Q: The target is a MoaD/ThiS family protein from Neisseria: MITILYFGVLKQQLNTEREEINWSGGTGSELLALLNSRGGEWAQYLNTQYIFRLVINKKISSWNDIIPDNAEVGFLPPVTGG

The starting binder is a nanobody, numbered sequentially along its chain: QVQLVESGGGLVQAGGSLRLSCAASGSISNVLVEGWYRQAPGKERELVAAITRSGATLYADSVKGRFTISRDNAKNTVYLQMNSLKPEDTAVYYCNFYSFDDGVFLGDSNTYWGKGTPVTVSS

Predicted complex (target, then binder):
Amino acid sequence: MITILYFGVLKQQLNTEREEINWSGGTGSELLALLNSRGGEWAQYLNTQYIFRLVINKKISSWNDIIPDNAEVGFLPPVTGG
Amino acid sequence: QVQLVESGGGLVQAGGSLRLSCAASGSISNVLVEGWYRQAPGKERELVAAITRSGATLYADSVKGRFTISRDNAKNTVYLQMNSLKPEDTAVYYCNFYSFDDGVFLGDSNTYWGKGTPVTVSS
Repeated sequence: MITILYFGVLKQQLNTEREEINWSGGTGSELLALLNSRGGEWAQYLNTQYIFRLVINKKISSWNDIIPDNAEVGFLPPVTGG
Repeated sequence: QVQLVESGGGLVQAGGSLRLSCAASGSISNVLVEGWYRQAPGKERELVAAITRSGATLYADSVKGRFTISRDNAKNTVYLQMNSLKPEDTAVYYCNFYSFDDGVFLGDSNTYWGKGTPVTVSS
């Protein structure tokens, strides 16, 4: 299981603050693609227009980095202004 | 370049089972997620199940506990085992392969769709 946290506009648009999913390891790209497969708001908002940073266990990470099982994963929207 | 071919659909009585298969006809690289979708007449296409390259799975709530997605990496084939079928499962079922370059580009050039296999569940 991993825990996924949605921040800012993502939380609002997906009507989801957090969720847990079964996970056996894999990249951030695999997770993003898996969540996009749901369609609807996930396919509309979980893309590079609305996600600025991937965070794995509170560390800003690359989409090619491995998300281990039991990780906490965050999707951060763009931060504009100061 | 890649062609996806679904098979295994057909007519089945409620409570019955079907196993759908989706095979790729060409070389597949950088595929991250494979999935099954369905579309009933007059309804939007919806996700049924998806599986990542690393084996993580996701199911629609309406099929949890009844359907199982699996993958045979050696054959580049994804399967959908459908048990306890209901008339509400009647739809055309499509397989989908989804790929990324460096993980962030979600364009149409990164998706492959089959032509669909009809499933009819009679009461």

A: Every structure and binding effect here comes from computation, not experiment.

Q: Is the T52K+V104Q candidate predicted to hold the target as well as the starting design?

A: No, far less well, and it cannot be placed reliably. T52 in CDR2 rests against target L34, where a long, charged lysine may fit poorly. V104 in CDR3 only grazes target T48.

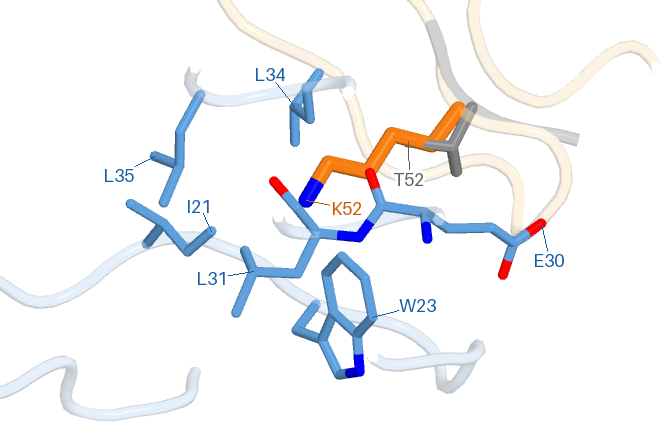
T52K overlaid on the earlier pose near target E30 and L34, with the old side chain gray, the new orange and target residues blue. Throughout, dashed lines are the polar contacts of just the one model drawn; only those that persist from model to model count as bonds in the text.

Q: Would L58F+G103K+V104P be a step backward?

A: Yes, predicted binding worsens and the pose is uncertain. L58 in CDR2 lies against target L34 and R38, which a rigid ring may suit less well, though proline could also distort CDR3.

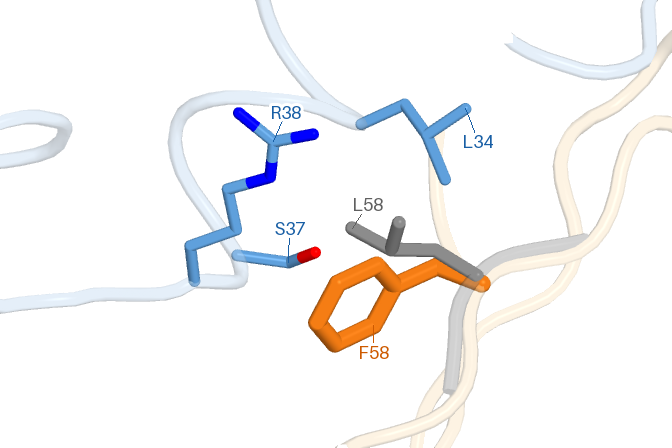
L58F overlaid on the earlier pose beside target L34, S37 and R38.

Q: Does S54D+G55N+D102N reduce predicted affinity?

A: Yes, and no dependable pose emerges. S54 in CDR2 hydrogen-bonds to target S24 and E30, and aspartate might repel that glutamate. The other two positions start with only marginal contact.

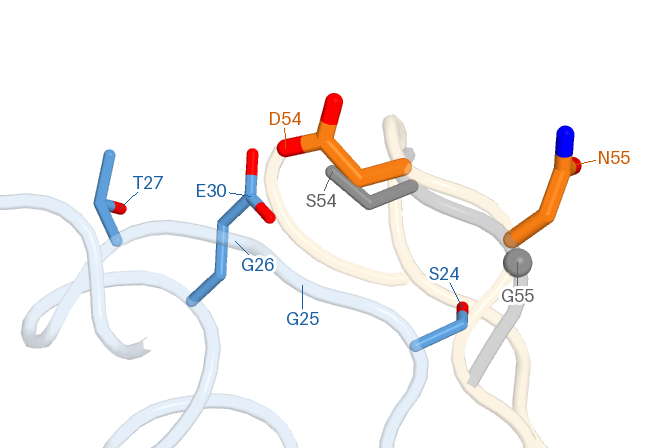
S54D+G55N near target S24 and E30.

Q: Any binding penalty from A56Y+F100S+V104A?

A: A large predicted one, with no trustworthy pose. A56 in CDR2 sits against target W23, where tyrosine may be too bulky, while F100S removes the CDR3 ring covering target S29.

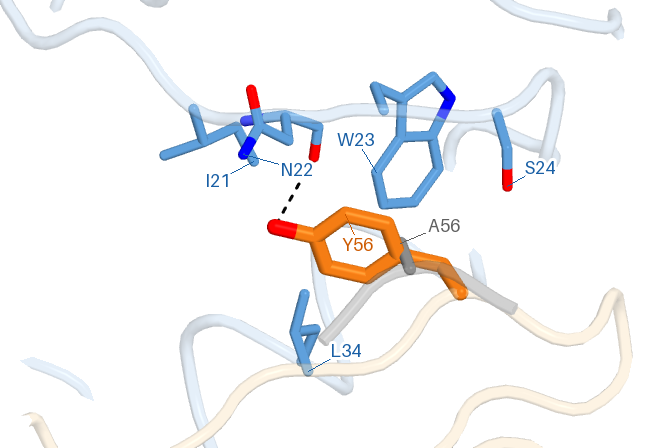
A56Y beside target W23 and S24.

Q: Does L32I+A56T+F105G hold on as well as the baseline?

A: Yes, and even better in the prediction, so it becomes the baseline. T56 keeps target W23 and adds a hydrogen bond to the S24 backbone. In CDR1, I32 touches target E30 and A33 instead of S29 and A33, while G105 skims target T48. The new bond plausibly helps, but the three mutations share the credit.

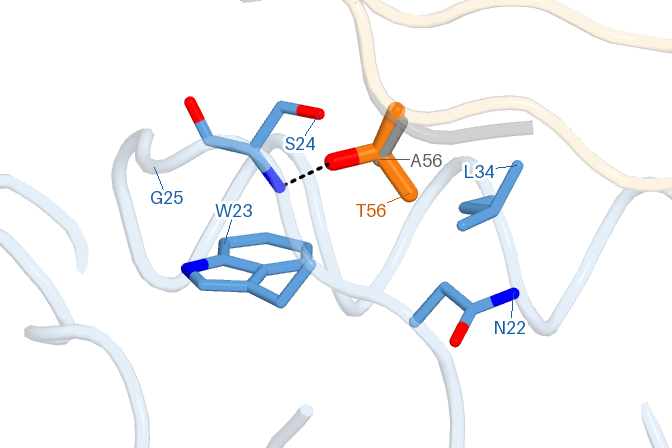
A56T beside target W23 and S24.

Q: Would T52A+L106Q set the binder back?

A: Yes, modelled binding worsens. A52 still reaches target L34, but CDR3 position 106 leaves target L32 and N36 for Y50. Losing leucine's nonpolar contact may outweigh the contacts gained elsewhere.

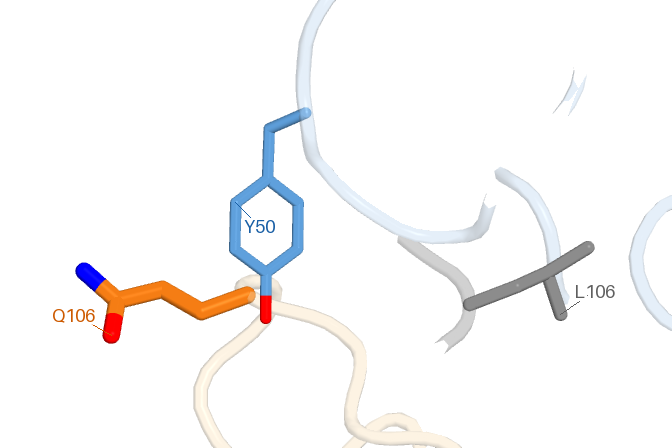
L106Q near target Y50, with the old binder overlaid on the new pose.

Q: Does V33L+L58Q lower the expected affinity?

A: No, it raises it, and both mutations join the baseline. The longer L33 in CDR1 reaches target L34 as well as A33. Q58 keeps leucine's contact with target L34 and hydrogen-bonds to its backbone, S37 and R38. An amide seems well suited to this polar helix end, though either mutation could drive the gain.

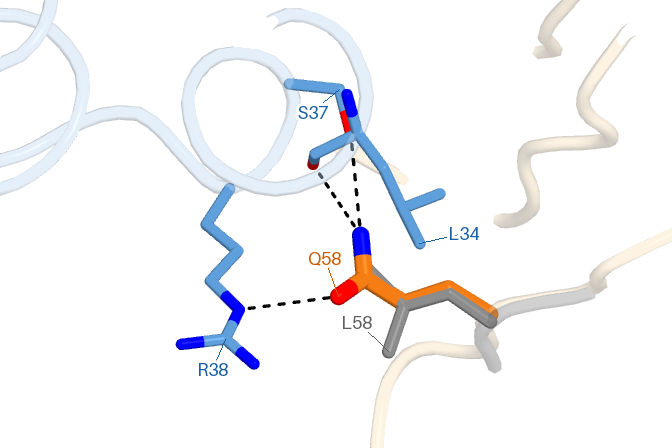
L58Q beside target L34, S37 and R38.

Q: Any penalty from I32L+S54N+T56L?

A: Yes, a large predicted one, and the pose is unresolved. Leucine at 32 is tolerated in the starting design, so suspicion falls on replacing the hydroxyls of S54 and T56, which bond to target E30 and S24 respectively.

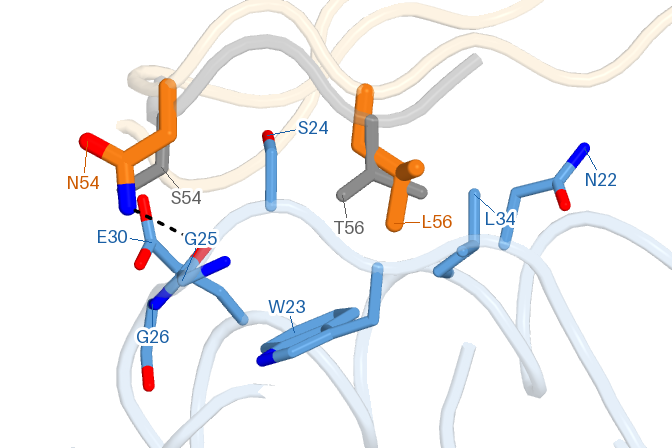
T56L+S54N near target W23, S24 and E30.

Q: Does I32V+S54Y+D102S keep the baseline's grip?

A: No, it is predicted to hold less well. The shorter V32 loses target A33, and Y54 lies against target G25, G26 and E30 without serine's hydrogen bonds. S102 trades target N64 for backbone bonds to Q49 and Y50, apparently too little compensation.

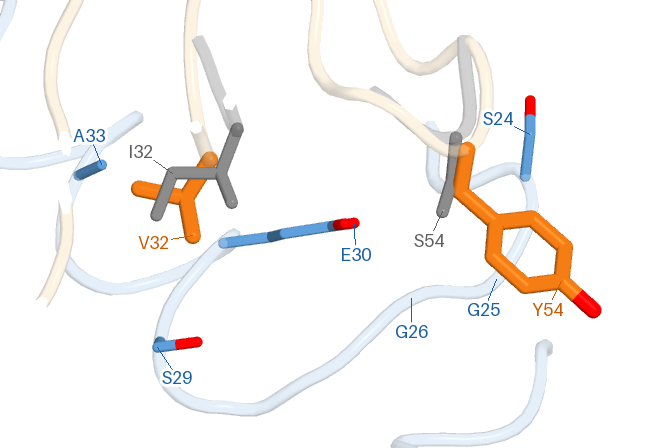
S54Y+I32V near target G25, G26, E30 and A33.

Q: Would S29L+G103D be a step backward?

A: No, more like standing still in the prediction, so the baseline stays. Neither binder position, in CDR1 or CDR3, makes lasting target contact before or after.

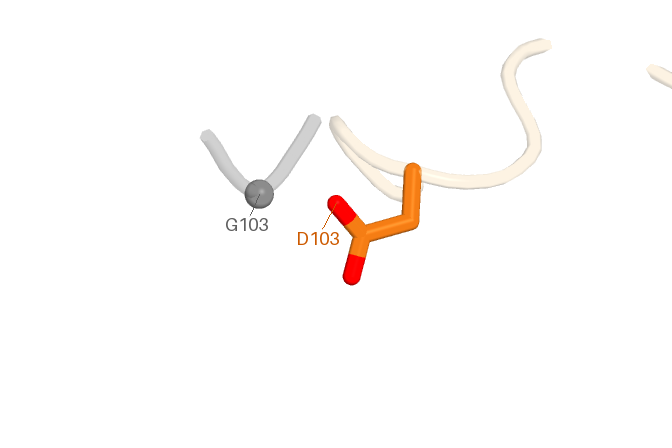
G103D, with the old binder overlaid on the new pose and no target residue close enough to draw.

Q: Does T56S+Q58S+F100M reduce affinity?

A: Yes, the computed affinity falls. S56 preserves threonine's contacts, but S58 keeps only a touch on target L34, seemingly too short for glutamine's hydrogen bonds. M100 merely brushes target S29 and Q49, where phenylalanine sits snugly.

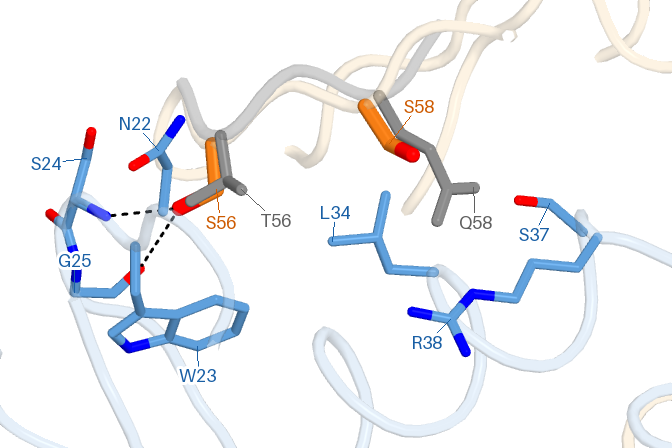
T56S+Q58S near target W23, S24, L34, S37 and R38.

Q: Is there a binding cost to L33F+S54K?

A: A large predicted cost, with no reliable pose. Phenylalanine may crowd target A33 and L34. Lysine complements target E30 in charge, but probably cannot copy serine's close hydrogen bonding.

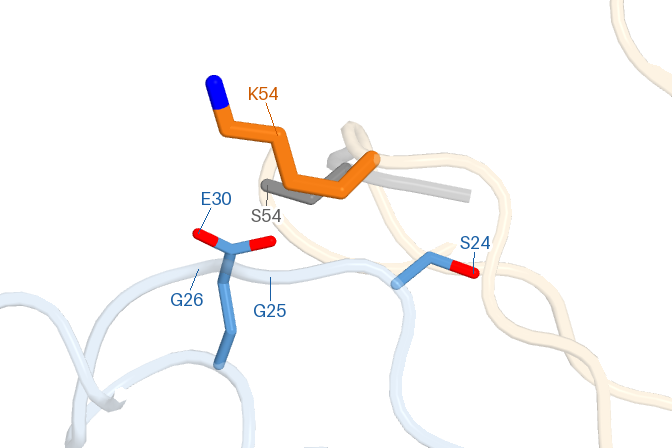
S54K overlaid on the earlier pose near target S24 and E30.

Q: Does I32H+T52Y+S54R hold on as well as the baseline?

A: No, predicted binding is far weaker and the placement uncertain. All three original residues touch target E30, so bulkier replacements may overcrowd that stretch of helix.

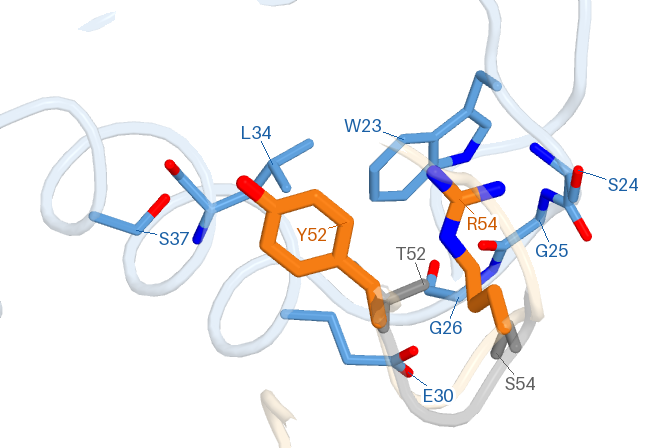
S54R+T52Y overlaid on the earlier pose around target E30 and L34.

Q: Would T52D+S54A be a setback?

A: Yes, a large one in the model, without a credible pose. Aspartate would put negative charge beside target E30 and nonpolar L34, while alanine removes the hydroxyl that bonds to E30. Even compact residues apparently need suitable chemistry here.

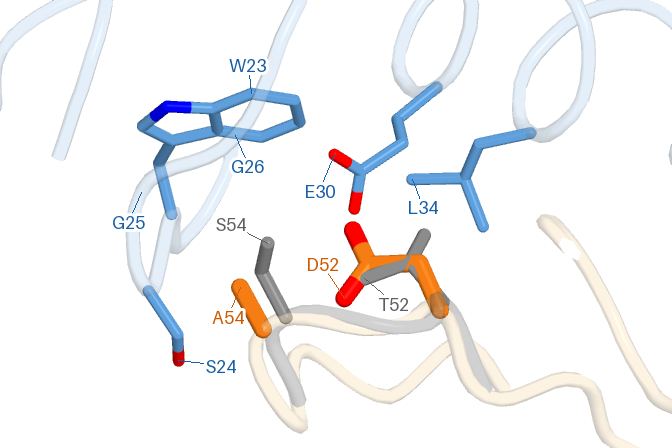
T52D+S54A overlaid on the earlier pose near target E30 and L34.

Q: Does S54R+F100N reduce predicted affinity?

A: Yes, it reduces it. R54 settles against target S24 and G25, forming no salt bridge with E30 and losing serine's bonds. N100 hydrogen-bonds to target S29 but gives up the ring's packing against S29 and Q49. Either loss could matter.

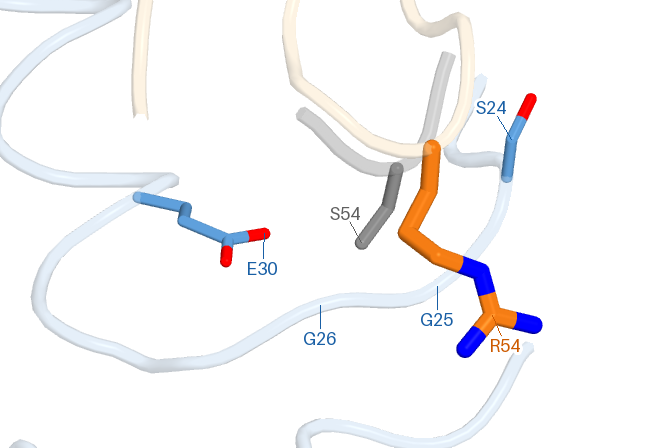
S54R near target S24, G25 and E30.

Q: Any penalty from F100W+G103D?

A: None; it's a predicted bonus, and this becomes the baseline. W100 keeps target S29 and exchanges Q49 for the hydrophobic L32 and W63, while binder R53 gains a backbone bond to target E30. D103 makes no lasting contact and appears in the earlier neutral pair, which suggests the larger ring is responsible, though W100 is never tried alone.

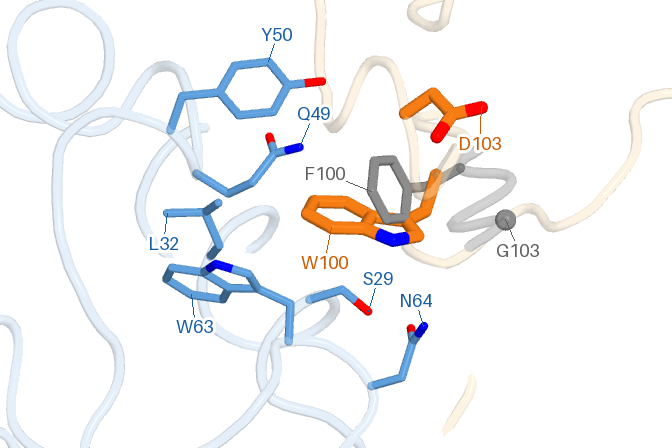
F100W+G103D with target S29, L32 and W63.

Q: Does T56R+Y98A hold the target as well as the baseline?

A: No, far less well in the prediction. R56 keeps target W23 but swaps the S24 backbone bond for one to N22. In CDR3, A98 loses tyrosine's contact with target A33 and S37. Framework Y37's bond to target S37 and Q58's bond to target R38 also vanish, suggesting wider loosening.

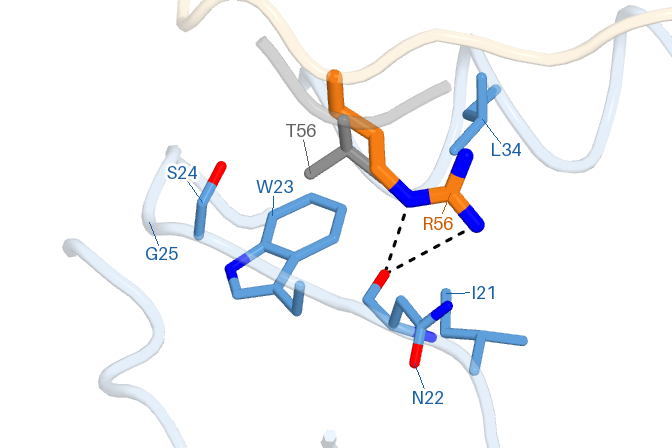
T56R beside target N22, W23 and S24.

Q: Which design comes out best overall?

A: The one carrying L32I+V33L+A56T+L58Q+F100W+G103D+F105G, predicted to bind far better than the start, with a confidently modelled interface: QVQLVESGGGLVQAGGSLRLSCAASGSISNVILEGWYRQAPGKERELVAAITRSGTTQYADSVKGRFTISRDNAKNTVYLQMNSLKPEDTAVYYCNFYSWDDDVGLGDSNTYWGKGTPVTVSS

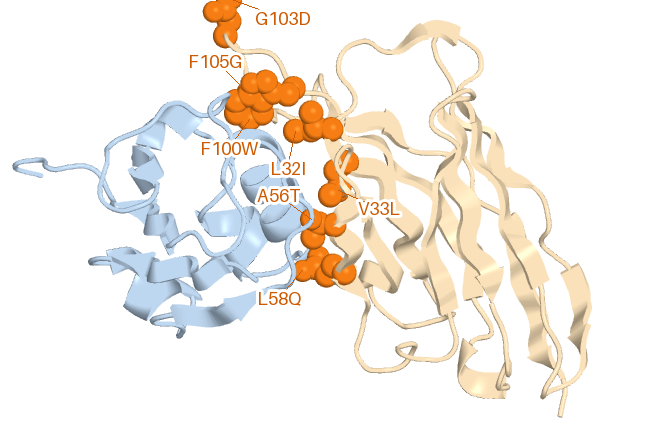
The final complex, target pale blue and binder pale orange, with side chains that differ from the start as orange spheres.

Q: What does this target want from a binder?

A: The predictions favor nonpolar cover over the target helix running from S29 to R38: aliphatic I32, L33 and L106, aromatic Y98, and a large ring at 100 reaching target L32 and W63.

In CDR2, they favor small hydroxyl-bearing residues: T52 against target E30 and L34, S54 bonding to E30, and T56 bonding to the S24 backbone. Binder R53 supplies a salt bridge to E30. At the helix end, glutamine at 58 has the reach to bond to target L34, S37 and R38, supported by framework Y37 and L47.

They disfavor bulk or charge at binder positions 52, 54 and 56, shortening 58, and removing the rings at 98 or 100. Every candidate replacing S54 fares worse, although all these lessons come from combined mutations.